# A helical minibinder against TIM50

The starting design is a 63-residue minibinder that sets three helices against the FCP1 homology domain of TIM50, a subunit of the mitochondrial inner membrane import translocase, from Caenorhabditis briggsae. Every structure and binding effect described here is computed rather than measured.

Target sequence: YLQPKYTIVIELKNILVHPEWTYKTGYRFLKRPALDYFLDVIGYPNFEVVIYSSESMMTAAPVVDSFDQKQRIMYKLFRDCTKYMNGHHVKDLSKLNRDLSKVIYIDFDAKSGQLNPENMLRVPEWRGNMDDTSLVDLAELLKTI

Starting binder: LSVELSGRIIRTPRQLVDLIREAARQGDAVLALRNLKRWIDESIRQGKAKNFLEAIRQIVKEQ

Modelled complex:
């Protein structure tokens, strides 16, 4: 066993999953197309994968468990691990106990990453379009690192 | 497209990937990320890519 050289920290909502409401199902989380492929490509041994979400643990942990049954995600951090600043649940990467020169944080919301802006790869927000192929492209991009 | 990255003029996605891999060999994801973000931003500003997705597709096609 070897610790991967780099850590990928990823938000859930509107990056990997999207809340959907229908009369038939109520509130559920859509999985972004190619999510399983994405996790297979970037997971161990390529990267250490960490979920760091502004969602509460009670809402988000079951969602993560349902799509990551192969356990490619090493750690999961939720709202209680964020700093609440001016209406935003801000991630604080210094709490990861990692060399920050080797940490990449992926989110669409610049405010969520404002404590560590150099570590943030800001990507477009996903709002549930199932024709989206962005996770394939993002996986290939991350493989260049 | 011509973008100054790490004191060099980078003109092609292949040159960008080589530069990113050099930073990765040094264990510096922040440097790799900075160069990547600057290339994407300049690609969009100069009209070589319409948006973020097109810019990264151009990069990954050259692999």
């Amino acid at each position: 066993y070897l610790q991967p050289k780099y850590t990928i920290v990823i938000e859930l909502k509107n990056i990997l999953v999207h809340p959907e409401w229908t009369y038939k199902t109520g509130y559920r989380f859509l999985k972004r197309p190619a999510l399983d492929y994405f996790l297979d490509v970037i997971g161990y041994p390529n990267f250490e994968v960490v979920i760091y979400s502004s969602e509460s643990m009670m809402t988000a942990a079951p969602v993560v468990d349902s799509f990551d049954q192969k356990q490619r995600i090493m750690y999961k951090l939720f709202r209680d691990c964020t700093k609440y600043m001016n209406g935003h649940h801000v991630k604080d990467l210094s709490k990861l106990n990692r060399d920050l020169s080797k940490v990449i944080y992926i989110d669409f919301d610049a405010k969520s990453g404002q404590l560590n802006p150099e570590n943030m790869l800001r990507v477009p927000e996903w709002r549930g379009n199932m024709d989206d192929t962005s996770l394939v492209d993002l996986a290939e991009l991350l493989k260049t690192i | 497209l011509s973008v100054e990255l790490s004191g060099r003029i980078i003109r092609t996605p292949r040159q960008l990937v080589d530069l990113i891999r050099e930073a990765a060999r040094q264990g510096d994801a922040v440097l790799a990320l900075r160069n990547l973000k600057r290339w994407i931003d300049e690609s969009i500003r100069q009209g070589k890519a319409k948006n973020f997705l097109e810019a990264i597709r151009q990069i990954v096609k050259e692999q």

The binder's first helix and the following loop lie against target Lys5, Tyr6, Thr144 and Ile145. Helix 2 begins at target Ser101 and crosses the strand residues Ile104 and Leu121, while helix 3 runs along the target helix carrying Asp137 and Leu141. Each mutant changes the binder and is built on the running best, initially this design.

## Along helices 2 and 3

The first mutant combines Val30→Phe and Leu36→Val. Val30 rests on target Ser101, sharing a backbone hydrogen bond with it, and Leu36 leans on target Leu141. The pair likely disfavors complex formation and is dropped. No reliable bound structure emerges, so I can only suggest crowding at position 30, lost reach at 36, or both.

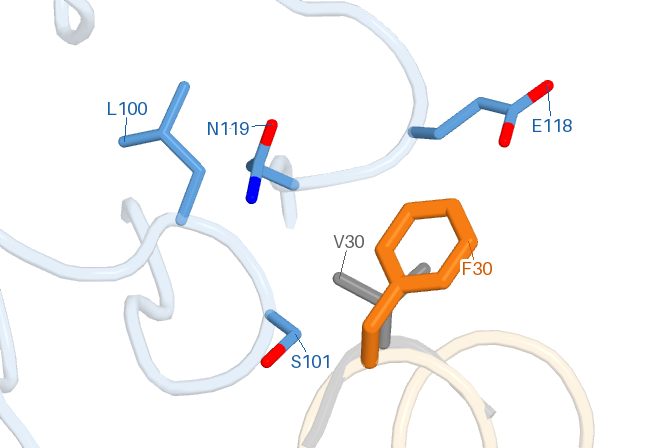
Val30→Phe near target Leu100, Ser101, Glu118 and Asn119, with the old side chain gray, the new one orange and target residues blue. In every panel, a dashed line is a polar contact in that particular model; the discussion ignores those that don't recur across predictions.

Gln46→Arg changes a helix 2 residue with no persistent target contact. Its predicted effect on binding, judged against the running best, is about neutral. The arginine finds no partner either, which probably explains the indifference, and glutamine stays.

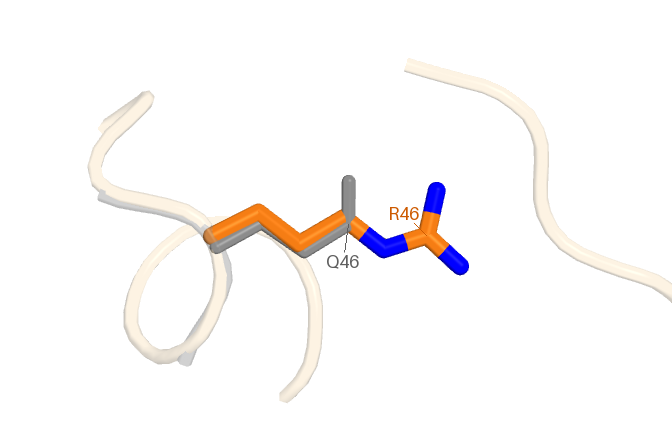
Gln46→Arg, with no target residue near enough to draw.

Ile59→Gln replaces a helix 3 side chain that lies against target Leu141. After this change, the binder is expected to show a large loss in affinity. Its placement becomes uncertain. A polar amide is presumably a poor partner for leucine, and it may also disturb packing within the binder.

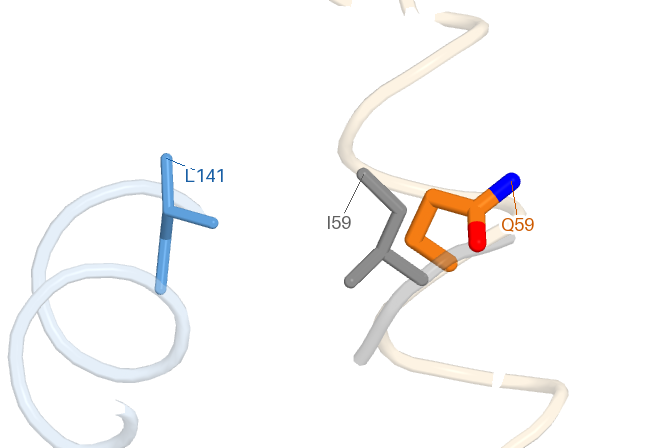
Ile59→Gln beside target Leu141.

Lys37→Leu alters the residue that hydrogen-bonds to the backbone of target Pro117 and Met120. With leucine introduced, predicted affinity falls. There is no dependable model of the new contacts, but a leucine side chain cannot donate hydrogen bonds to backbone carbonyls, and that seems the likely cost.

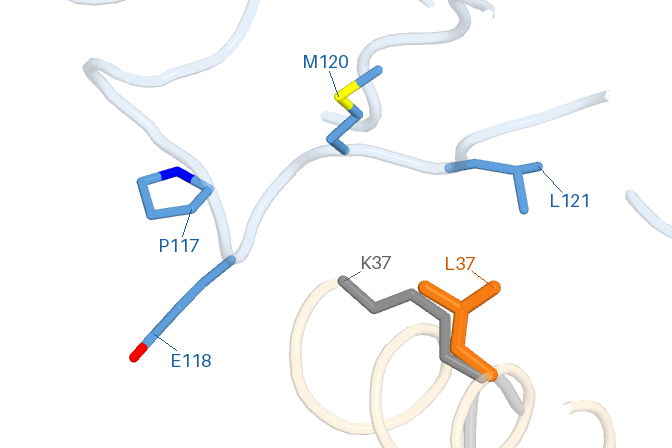
Lys37→Leu near target Pro117, Glu118, Met120 and Leu121.

Next come Leu33→Ser and Arg34→Phe. Leu33 nestles among target Ile104, Asn119 and Leu121, whereas Arg34 only grazes target Glu118. The computed consequence is that binding worsens, with no well-defined complex. I suspect serine is too small and polar for that largely hydrophobic patch, though the phenylalanine could contribute.

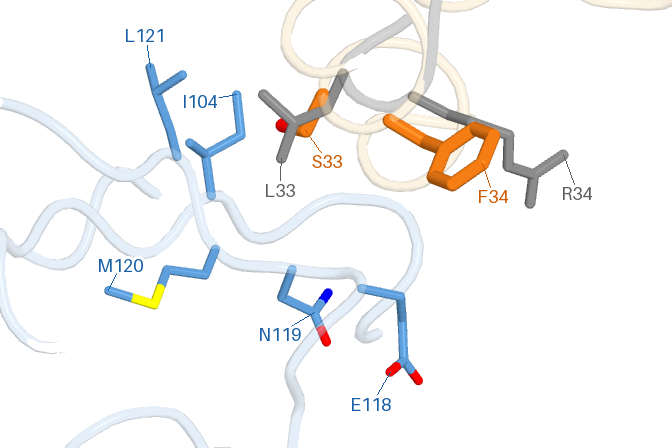
Leu33→Ser and Arg34→Phe with target Ile104 and Glu118 through Leu121.

Gly27→Ser is paired with Lys37→Leu. Gly27, in the loop, brushes target Lys5, Tyr6, Ser101 and Lys102, while Lys37 bonds to the target backbone as before. In predicted binding, this mutant underperforms the running best, and it cannot be placed reliably. Since Lys37→Leu is unfavorable alone, we learn little about the serine.

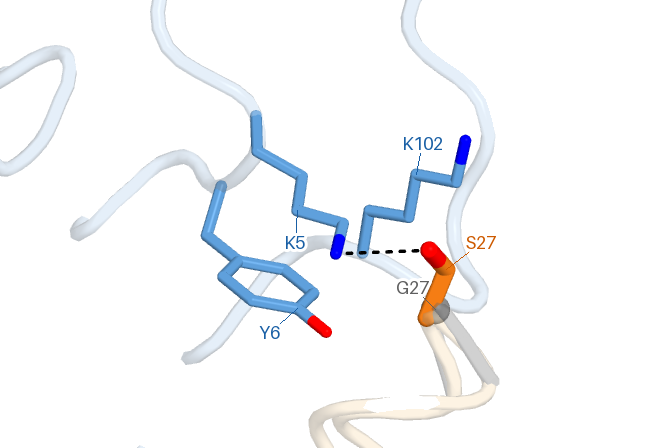
Gly27→Ser near target Lys5, Tyr6 and Lys102.

Gln26→Tyr and Ala29→Asp flank that loop. Gln26 hardly reaches target Lys5, but Ala29 tucks against target Tyr6, Lys102 and Ile104, its backbone bonded to that of Ser101. Together the changes are predicted to disfavor complex formation strongly. No convincing pose remains. Burying a carboxylate in alanine's snug site is a plausible cause, although the tyrosine is not tested separately.

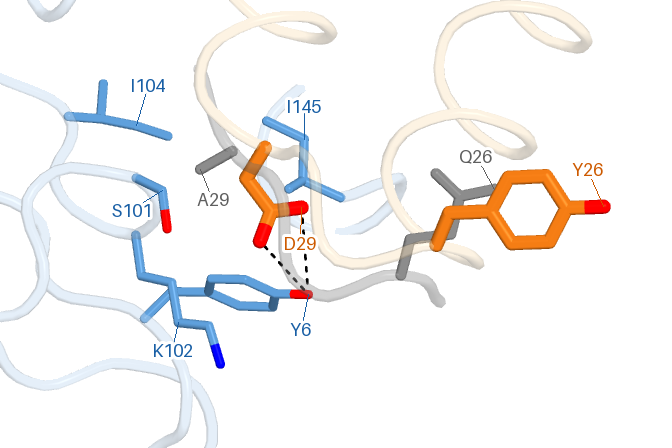
Ala29→Asp and Gln26→Tyr with target Tyr6, Ser101, Lys102, Ile104 and Ile145.

On helix 3, Ile56→Arg replaces a residue seated against target Asp137 and Leu141. The modelled effect on binding is a reduction, so the starting design remains the running best. The mutant's contacts are unresolved. Arginine could in principle pair with the aspartate, but its length and charge probably fit badly beside the leucine.

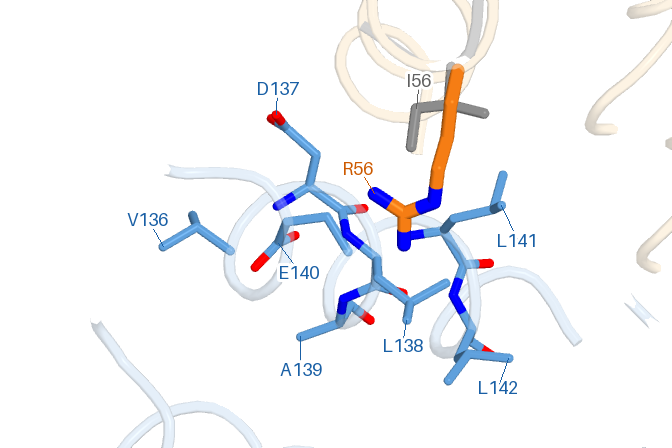
Ile56→Arg, laid onto the earlier design's pose, with target Val136 through Leu142.

## The loop and the edges of the interface

The next mutant joins Gly27→Ser with Leu53→Asn. Gly27 makes only its glancing contacts, and Leu53 lies on target Ser134 and Asp137. After these changes, the binder is expected to gain affinity, and it becomes the running best. Ser27 hydrogen-bonds to target Lys5 and Asn53 to target Ser134, while binder Arg57 loses its bond to target Thr133. Asparagine may suit that polar spot better than leucine, but neither change can take sole credit.

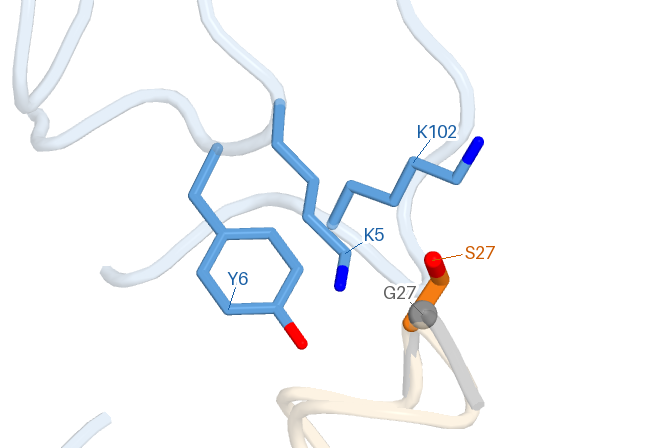
Gly27→Ser beside target Lys5, Tyr6 and Lys102.

Asp41→Ala changes a helix 2 residue that has no steady partner on the target. With alanine introduced, predicted affinity rises, and the change is carried forward. Ala41 makes no lasting contact either, although binder Val30 now meets target Glu118. The contacts hardly explain this; alanine's greater helix propensity might.

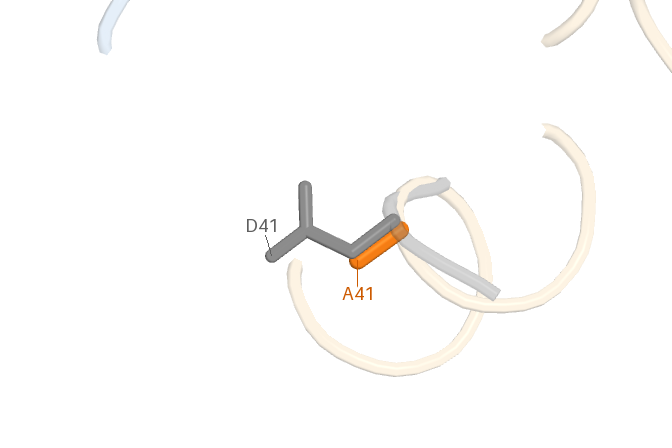
Asp41→Ala, with no target residue close enough to show.

Ala29→Tyr and Leu36→Phe put aromatic rings where alanine meets target Tyr6, Lys102 and Ile104 and leucine meets target Leu141. Here predicted binding worsens sharply, leaving no trustworthy arrangement of the complex. Tyrosine probably overfills the site at 29, and phenylalanine may add crowding of its own.

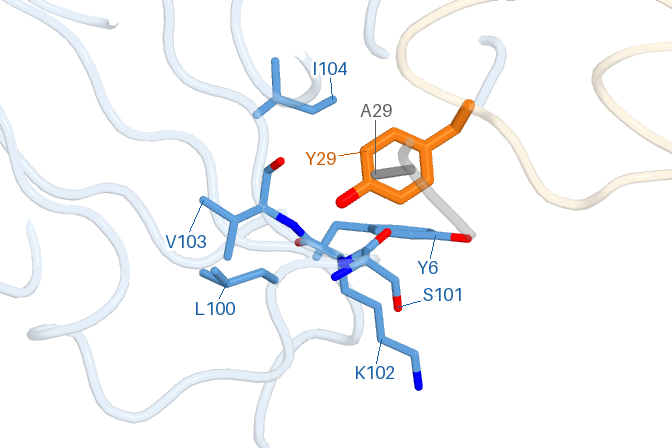
Ala29→Tyr with target Tyr6 and Leu100 through Ile104.

Arg21→Phe and Ala24→Glu both fall on helix 1. In the running best, Arg21 skims target Thr144, and Ala24 lightly touches target Lys5, Tyr6 and Ile145. The mutant underperforms in modelled binding and is set aside. Phe21 has no stable contact, yet Glu24 forms a salt bridge with target Lys5, and binder Ile59 regains contact with target Leu141. These contacts do not account for the loss, a reminder that a new salt bridge need not mean a net gain.

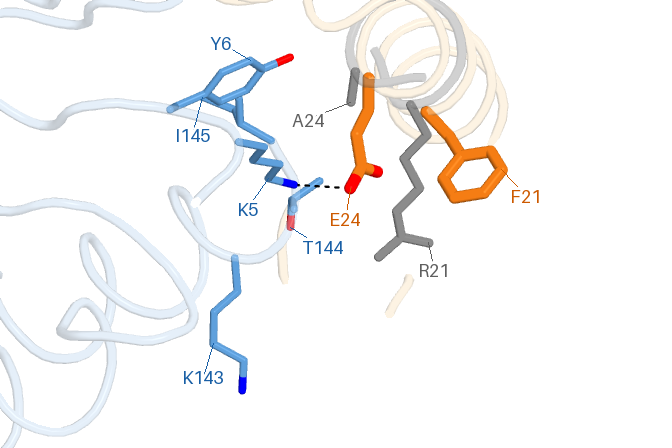
Ala24→Glu and Arg21→Phe with target Lys5, Tyr6 and Lys143 through Ile145.

Arg21→Thr comes with Ala32→Asp. Arg21 is in marginal contact with target Thr144, as Ala32 is with target Tyr6 and Ile145. This combination is predicted to disfavor complex formation heavily, and no clear docking survives. My guess is that aspartate brings charge too near nonpolar surfaces, though losing Arg21, common to this mutant and the previous one, may also matter.

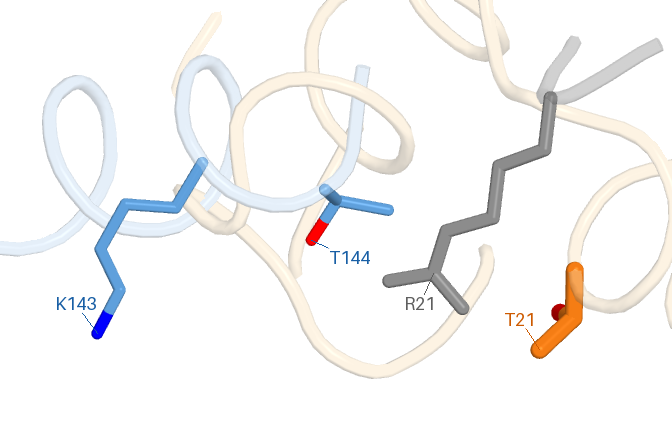
Arg21→Thr, laid onto the earlier design's pose, near target Lys143 and Thr144.

Ser27→Gly restores the original loop residue, and Gln63→Val changes the binder's C-terminus. At this stage Ser27 rests against target Lys102, and Gln63 just reaches target Thr144. The predicted effect on binding is an improvement, and both changes are kept. The Gly27 backbone hydrogen-bonds to target Tyr6 and Lys102, and Val63 settles against target Thr144. Binder Arg25 gains a backbone bond to target Lys5 and binder Val60 meets target Asp137, while Asn53 lets go of target Ser134. Glycine may let the loop seat more closely, and valine may suit the threonine's methyl group, but their contributions cannot be separated.

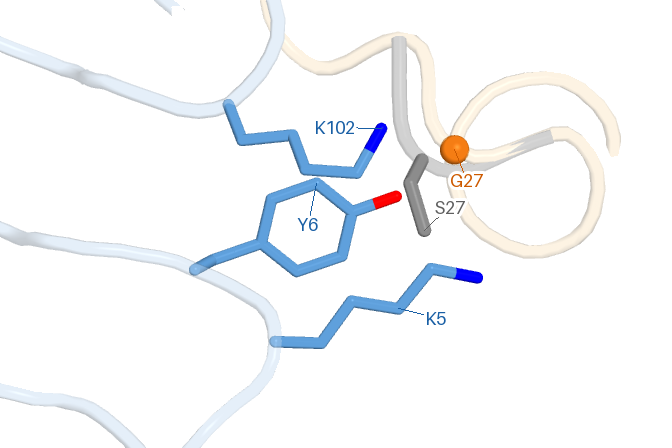
Ser27→Gly with target Lys5, Tyr6 and Lys102.

## Helix 2 against the target's strands

Gly27→Glu and Ala29→Lys replace the glycine bonded to target Tyr6 and Lys102 and the alanine fitted against those residues and Ile104. After these changes, the binder is expected to lose a great deal of affinity. Glu27 forms a salt bridge with target Lys5. Lys29 still touches target Tyr6 and Lys102 but bonds to the backbone of Ile145, giving up Ile104 and Ser101. Binder Ile20 and Ala32 pick up target Ile145, while binder Ala24 loses it, along with its backbone bonds to target Lys5 and Tyr6. The longer side chains seem to lever this region out of its close fit.

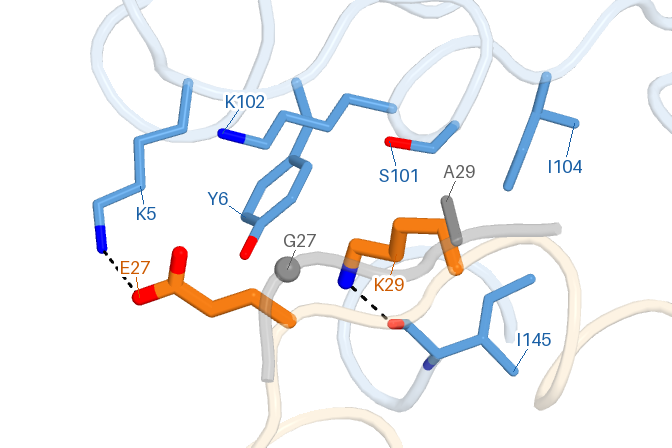
Ala29→Lys and Gly27→Glu with target Lys5, Tyr6, Ser101, Lys102, Ile104 and Ile145.

Leu33→Phe enlarges the residue lying on target Ile104, Asn119, Met120 and Leu121. This mutant's predicted binding roughly parallels the running best, so leucine stays. The ring keeps target Ile104 and Leu121 and trades the others for Leu142 and Ile145. Binder Ile20 loses target Thr144, and hydrogen bonds from binder Asp28 to target Tyr6 and binder Lys37 to target Pro117 disappear. The gains and losses plausibly cancel.

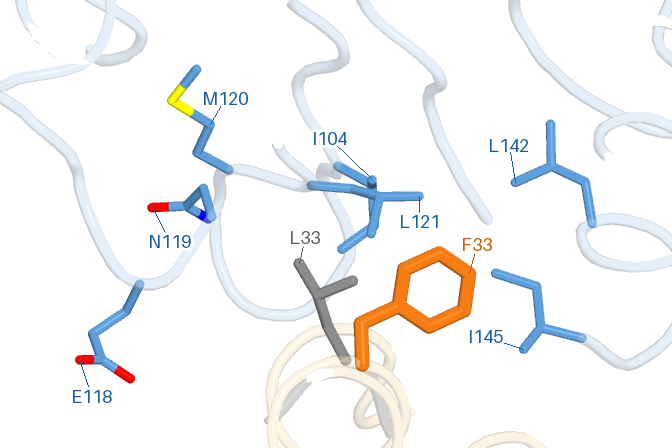
Leu33→Phe among target residues including Ile104, Leu121, Leu142 and Ile145.

## The interface as a whole

The best design overall carries Asp41→Ala, Leu53→Asn and Gln63→Val, with glycine back at position 27. It is predicted to bind far better than the start, with a confidently modelled interface.

Final binder: LSVELSGRIIRTPRQLVDLIREAARQGDAVLALRNLKRWIAESIRQGKAKNFNEAIRQIVKEV

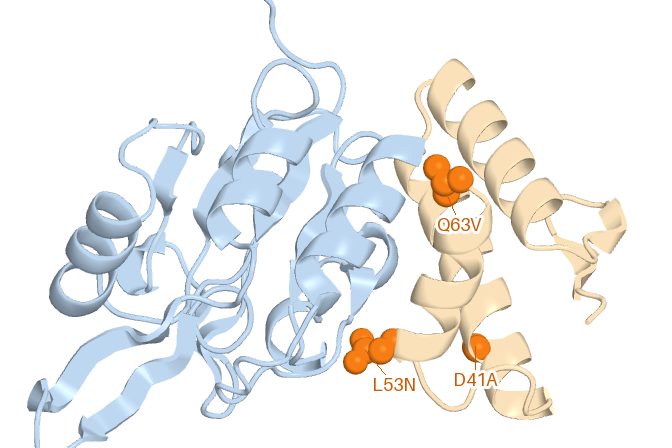
The final complex, with the target pale blue, the binder pale orange and side chains that differ from the start as orange spheres.

The predictions favor a binder whose backbone comes close to target Lys5, Tyr6, Ser101 and Lys102, with small residues at binder positions 24, 27 and 29. Alanine at 29 looks especially important: every mutant replacing it fares far worse, though each carries a second change. Over target Ile104 and Leu121, position 33 accepts leucine or phenylalanine, and position 37 favors lysine's hydrogen bonding to the target backbone. Around target Leu141, the models favor aliphatic side chains, as at binder Leu36, Ile56 and Ile59.

At the periphery they favor alanine at 41 and, on the evidence of paired changes only, asparagine at 53 and valine at 63. They argue against bulk or charge at 29, probably against charge at 32, and against polar replacements in the hydrophobic contacts. New salt bridges to target Lys5 do not rescue either mutant that makes one.